Client: A helical phenylalanine stands out at this site on Doc, the death on curing toxin from Rhodospirillales.

The target sequence is: MRKLLVTTPAQSDLSNIHSYTQEHYGFLGAKAYDVVLKQALLDLRDDPYRPGSKERPEIDGNIRSYHTSFSRERAGSGVKSPRHFVLYFLPHDDEVVISRILHDSCDLPRHIPVRHIKQAKKFTRNHSSKGKSHER

The starting minibinder is: QSLKELLNDSNLRKLAQSPDPRTRRALVRGILREVNEAEEMSEAEKRRYRARLARVARGEPPAQ

In silico complex, binder last:
């Protein structure tokens, strides 16, 4: 089972999303959204190349995005339209590093820490994902 | 805000009154993960919250 590392910027993103949703949708709404976000992170730990995952070469060849809507049904918490991307990379085949959790309206490349891009470039290749379907 | 402040009687009652059992159970499961990992709670406190959340998952008011 892969390690899941939520970086300090991503932890701040989670906290900010929680505060926003609690202010605008109350306790139940915020918890429902937290459940979707957590499910998305767990789904990526289980399969970082699952449907909804995309390479982001405009940022770096090893940076990927995952739209949280692809975890909505498994979360089951009643959120109809999750609106965030998870930005992440694998420094090793057995580790998923969460860089940011950003609203899908964001210009994603502008928000990725340079240090995470550098870490992603050091990815040690244990297998290639070139033969897998990575649509979108 | 601390987890204990968020898991007050008012919020737990609102959760118990959620009309969709699947949604309610999903929310309780997420909260239980937070309780189980809360380093600031003693084991006695965690057992109390787990018992209260089990009732809430069934749509019942939290215990006293």

Consultant: Every structure and binding effect here is predicted, and nothing is measured. That phenylalanine is the target's F27. The binder's first helix meets it and neighboring L28, while the second lies against target K31, A32, K38 and the loop at G76 and S77. Mutations are always in the binder, each made on the best version so far, the working design.

Client: The first step is N11W/R33Q. N11, in the first helix, touches target F27, and R33, in the second, touches target K38. Quick sanity check: gain, loss, or wash?

Consultant: A large predicted loss, with no reliable binding pose. Tryptophan may be too bulky there, but the two mutations can't be separated.

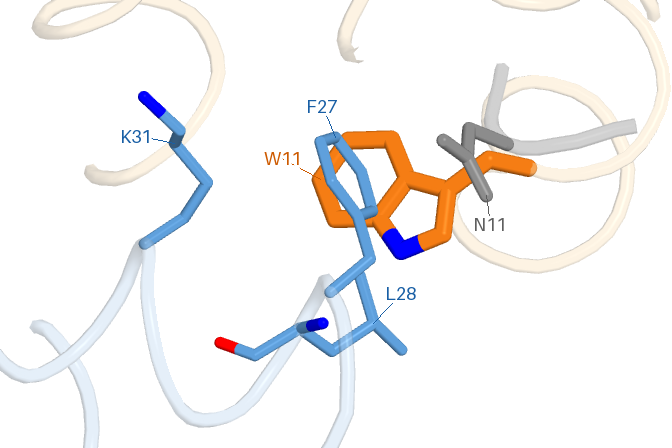
N11W laid onto the earlier pose near target F27, L28 and K31, with the old side chain gray, the new one orange and target residues blue. Throughout, dashed lines are the polar contacts of just the one model drawn; the discussion ignores those that don't recur across predictions.

Client: In the second helix, R22 grazes target G76 and I31 rests against target K31. What is the expected outcome of R22E/I31E?

Consultant: Probably much weaker binding, and no clear pose emerges. Putting a charge in place of a hydrophobic contact may be costly, though either mutation could be responsible.

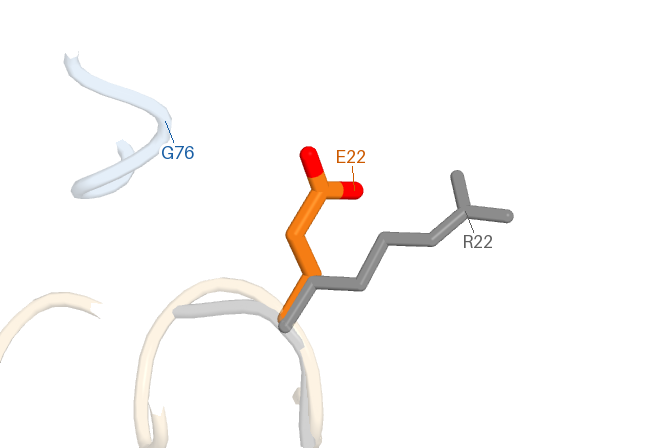
R22E laid onto the earlier pose, near target G76.

Client: K14, in the first helix, brushes target L28, and G30, in the second, brushes target V35. Does K14Q/G30A retain less affinity than the working design?

Consultant: No, it is predicted to hold more, and it becomes the working design. Q14 settles against target L28, and A30 lightly meets target K31 and V35. Binder L6, L7 and I31 gain contact with target F27, while R33 stops packing against target K38. Alanine may steady the helix, but neither mutation earns separate credit.

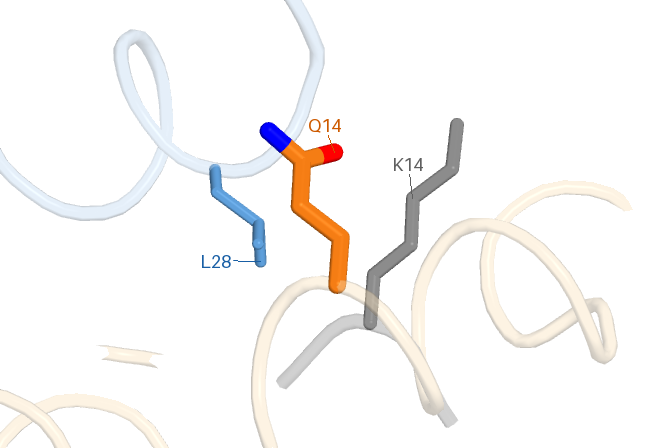
K14Q beside target L28.

Client: N11 now only skims target F27 and L28. Is N11M a gain, loss, or wash?

Consultant: A predicted wash, so N11 stays. Methionine lies more fully against both residues, which suggests that extra contact alone isn't enough.

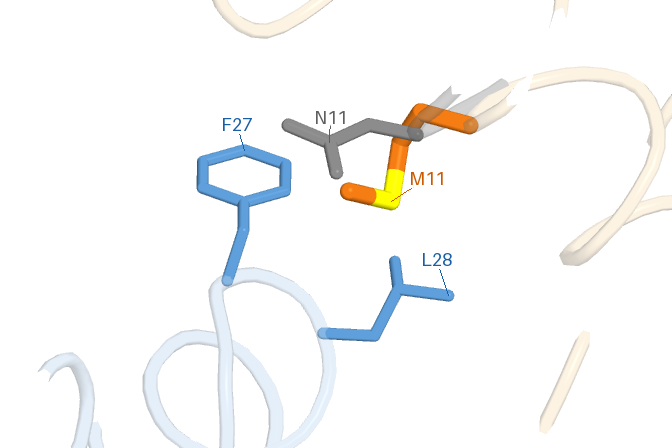
N11M beside target F27 and L28.

Client: I31 sits against target F27 and K31. What should I expect from I31W?

Consultant: Probably greatly diminished binding. No dependable pose remains. Tryptophan is hydrophobic too, so the likely problem is its size.

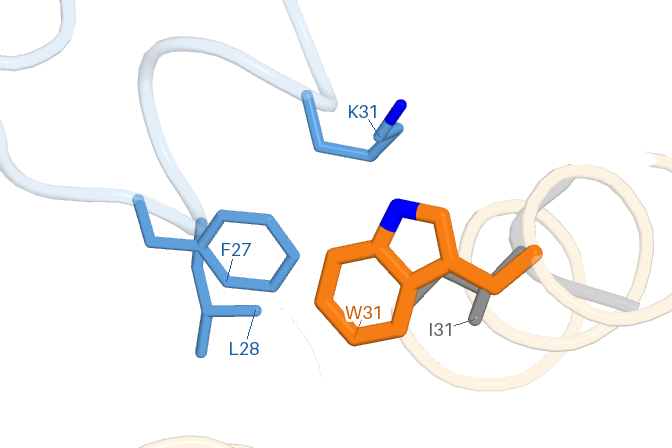
I31W laid onto the earlier pose, near target F27, L28 and K31.

Client: L6, in a loop, contacts target F27, and R22 now hydrogen bonds to the backbone of target E73. Does L6V/R22W retain less affinity?

Consultant: Yes, far less is predicted, with no settled pose. Shortening the leucine or replacing the arginine with a bulky ring could each contribute.

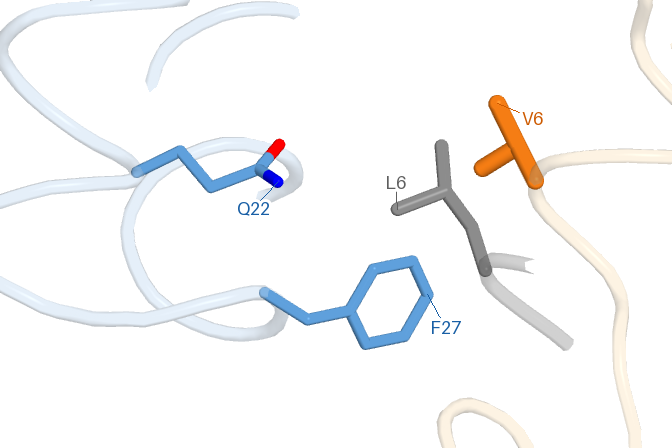
L6V near target Q22 and F27.

Client: Q14 leans on target L28, while A26, in the second helix, grazes target A75, G76 and S77. Quick check on Q14I/A26Q: gain, loss, or wash?

Consultant: A large predicted loss, leaving the binder's placement uncertain. Glutamine may crowd the target loop, or branched isoleucine may fit poorly.

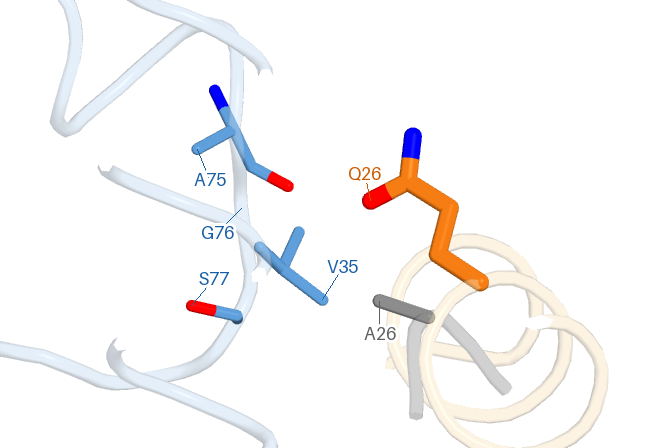
A26Q near target V35, A75, G76 and S77.

Client: What is the expected outcome of N11M/A26Y? N11 skims target F27 and L28, and A26 skims target A75 through S77.

Consultant: Probably much weaker binding, again without a reliable pose. N11M alone is neutral, so suspicion falls on tyrosine, probably too large for that space.

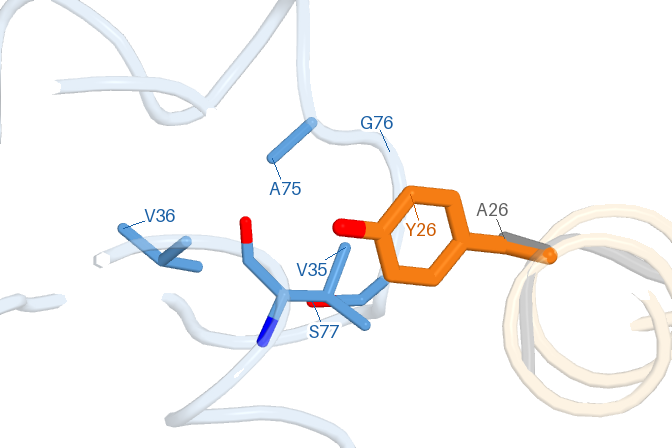
A26Y laid onto the earlier pose, near target V35, V36, A75, G76 and S77.

Client: Q17, in the first helix, has no consistent target contact. Does Q17R retain less affinity?

Consultant: No, predicted affinity is about the same, and Q17 stays. Arginine makes no lasting contact either, which probably explains it.

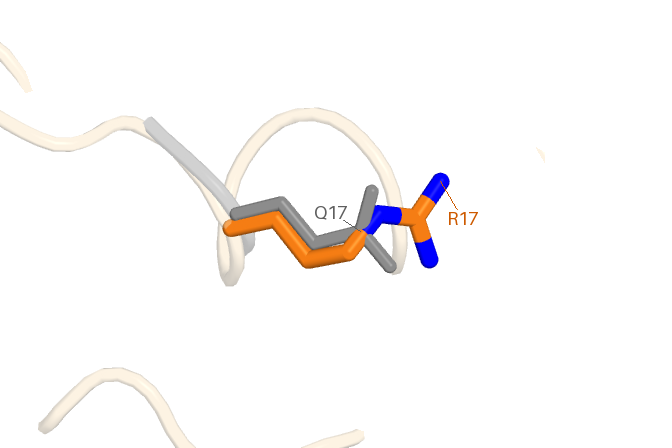
Q17R, with no target residue close enough to draw.

Client: S18, in the loop after that helix, also lacks a steady contact. Is S18T a gain, loss, or wash?

Consultant: A predicted gain, and it is carried forward. Threonine doesn't steadily touch the target either, so the contacts don't explain this.

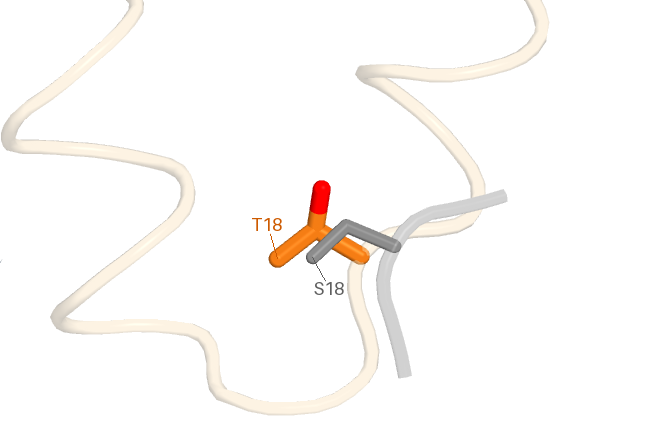
S18T, with no target residue close enough to draw.

Client: Q14 contacts target L28, and R22 bonds to the backbone of target E73. What is expected of Q14F/R22A?

Consultant: Probably a steep drop in binding, with no trustworthy pose. The added ring, the missing hydrogen bond or both could be behind it.

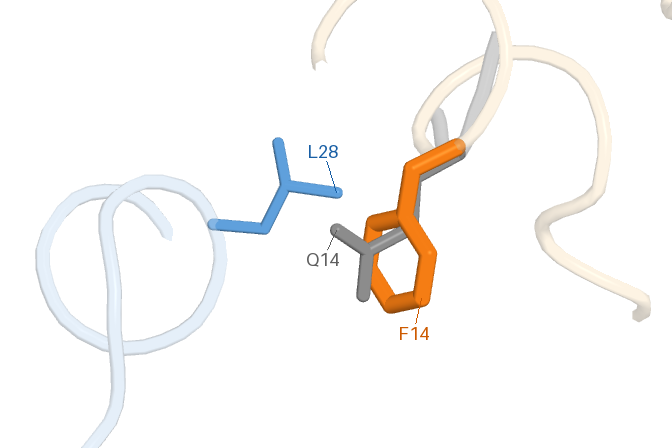
Q14F laid onto the earlier pose, beside target L28.

Client: Q17 still has no steady partner. With T18 in place, does Q17R retain less affinity?

Consultant: No, it is predicted to retain about the same and isn't kept. Arginine again finds nothing lasting on the target.

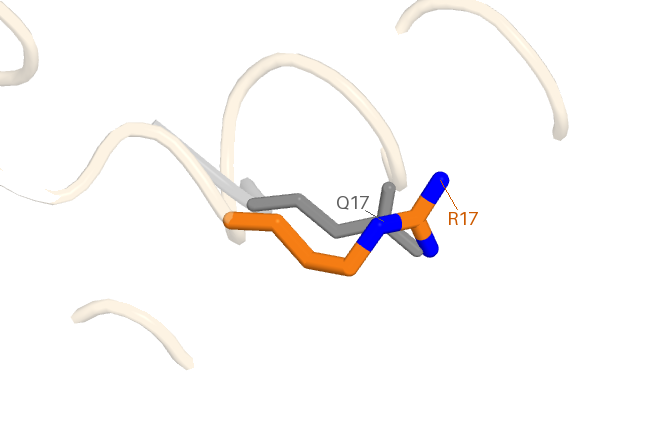
Q17R, again with no target residue near enough to show.

Client: Q14K/R22A replaces the residues touching target L28 and the target's E73 backbone. Gain, loss, or wash?

Consultant: A predicted wash, so the working design stands. K14 only brushes target L28, and A22 grazes target G76 without the hydrogen bond. That bond seems dispensable, which casts suspicion on the phenylalanine in Q14F/R22A.

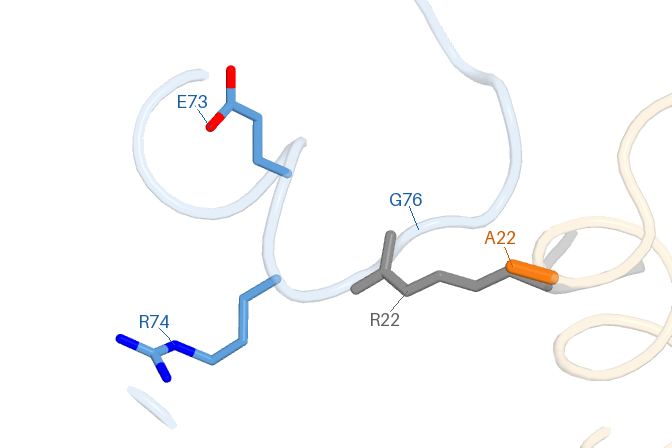
R22A near target E73, R74 and G76.

Client: I31 still nestles against target F27 and K31. What is the expected outcome of I31E alone?

Consultant: Probably far weaker binding, with no convincing pose. Glutamate near a lysine sounds attractive, but this position apparently needs nonpolar packing against the ring and the lysine's hydrocarbon stem.

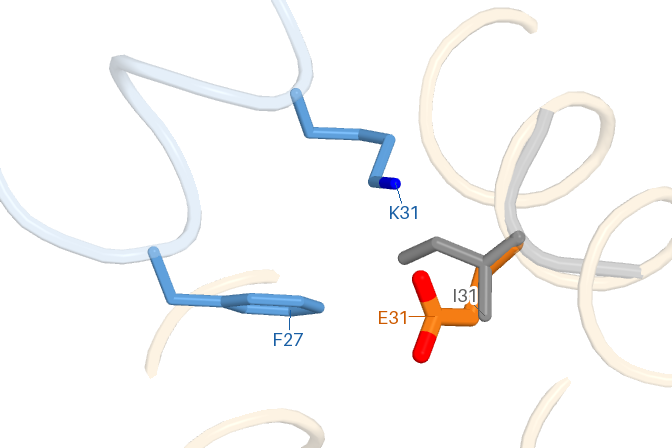
I31E laid onto the earlier pose, near target F27 and K31.

Client: A26 lightly touches target V35, A75, G76 and S77. Does A26S retain less affinity?

Consultant: No, computed affinity is about level, and A26 stays. Serine hydrogen bonds to the backbone of target A75 and rests on target S77. It seems small enough to fit, but the bond may only repay the cost of taking its hydroxyl out of water.

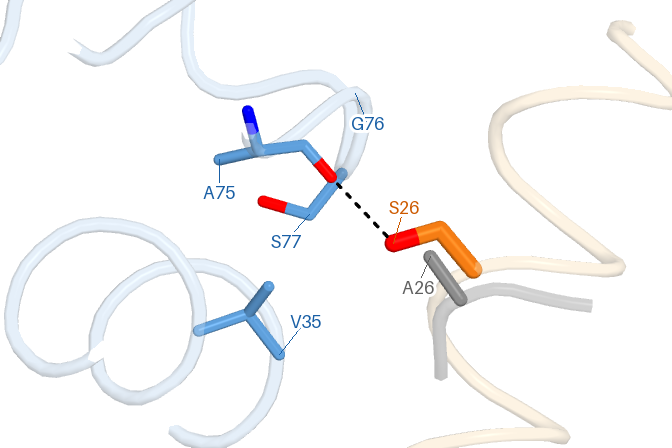
A26S near target V35, A75, G76 and S77.

Client: L6 touches target F27, and E34, in the second helix, forms a salt bridge with target K31. Quick check on L6A/E34D: gain, loss, or wash?

Consultant: A predicted gain, and both enter the working design. A6 still touches the ring, and D34 keeps the salt bridge. Shorter side chains may lose less freedom on binding, but the unchanged partners don't reveal which mutation helps.

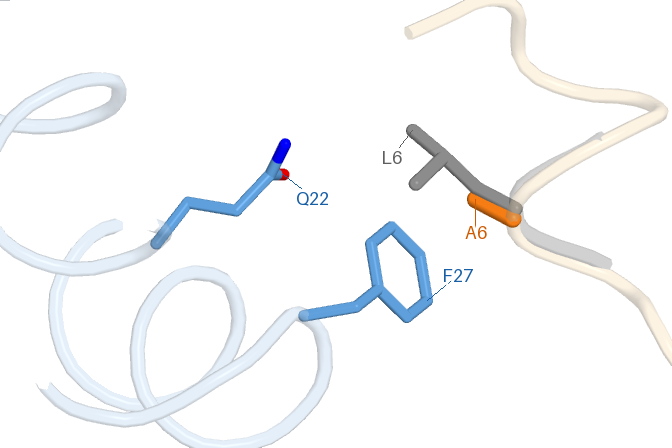
L6A near target Q22 and F27.

Client: With A6 resting on target F27, what is the expected outcome of A6N?

Consultant: Probably improved binding, and it is kept. N6 preserves that contact and adds a hydrogen bond to target Q22. Its amide can pair with the glutamine's, a likely source of the gain.

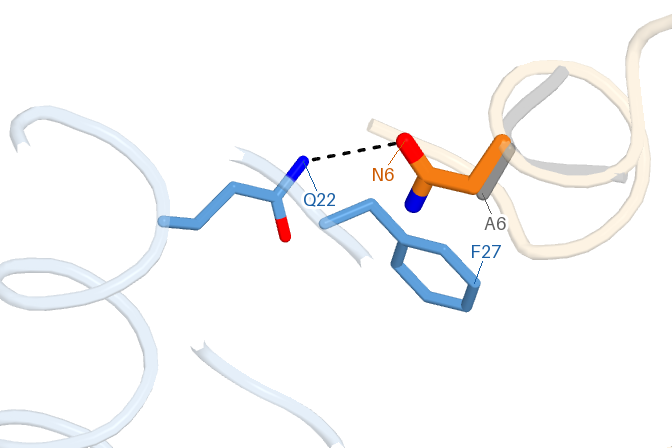
A6N near target Q22 and F27.

Client: Q14 lies against target L28. Does Q14F alone retain less affinity?

Consultant: Yes, it is predicted to retain less, so Q14 stays. Phenylalanine still packs against that leucine, so the contacts offer no clear reason.

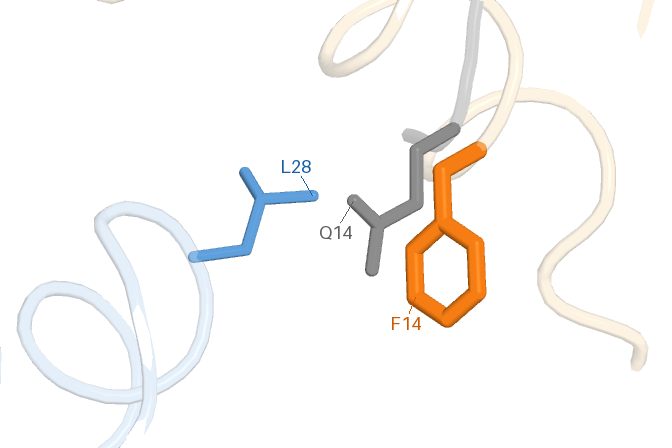
Q14F beside target L28.

Client: N11 rests against target F27. Is N11D a gain, loss, or wash?

Consultant: A large predicted loss, although D11 still touches the ring. Uncharged asparagine and methionine are both tolerated, and aspartate is about asparagine's size, so negative charge beside this hydrophobic patch is the likely cause.

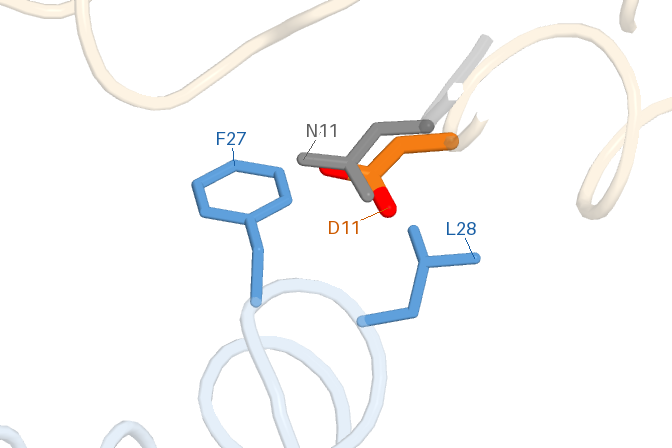
N11D near target F27 and L28.

Client: Which design comes out best overall?

Consultant: The one carrying L6N/K14Q/S18T/G30A/E34D, predicted to bind far better than the start, with a confidently modelled interface.

Its sequence is: QSLKENLNDSNLRQLAQTPDPRTRRALVRAILRDVNEAEEMSEAEKRRYRARLARVARGEPPAQ

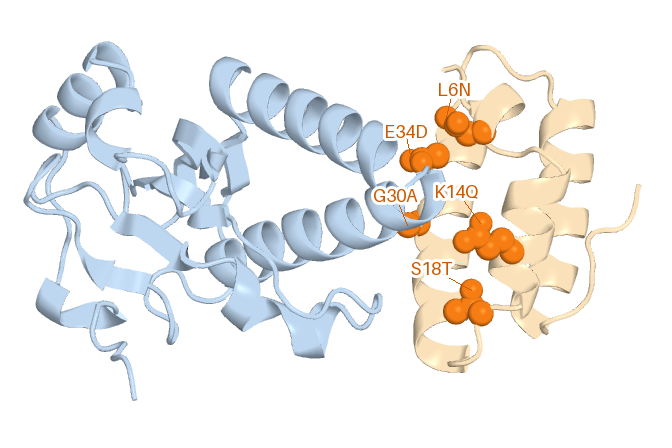
The final complex, with the target pale blue, the binder pale orange and side chains that differ from the start as orange spheres.

Client: So what does this target want from a binder?

Consultant: The predictions favor close, uncharged packing around target F27 and L28. Binder N6, L7, N11 and I31 surround the ring, while Q14 and L15 cover the leucine. At position 6 they favor a small amide that also reaches target Q22, which binder Q1 hydrogen bonds to as well.

Target K31 is the other focus. Binder L27, A30 and I31 pack against it, and an acidic residue at 34 pairs with its charge. Toward the target loop, binder T23 touches target S77, and position 26 suits something small, alanine or serine. Binder R22's hydrogen bond appears optional, and R33 remains near the like charge of target K38. Threonine is favored at binder position 18 despite having no steady contact.

The predictions argue against glutamate or tryptophan at binder position 31, aspartate at 11, phenylalanine at 14 and, judging from paired mutations, bulk at 26. Every step that introduces an aromatic ring lowers predicted binding, so they favor modest side chains fitted around the target's own ring.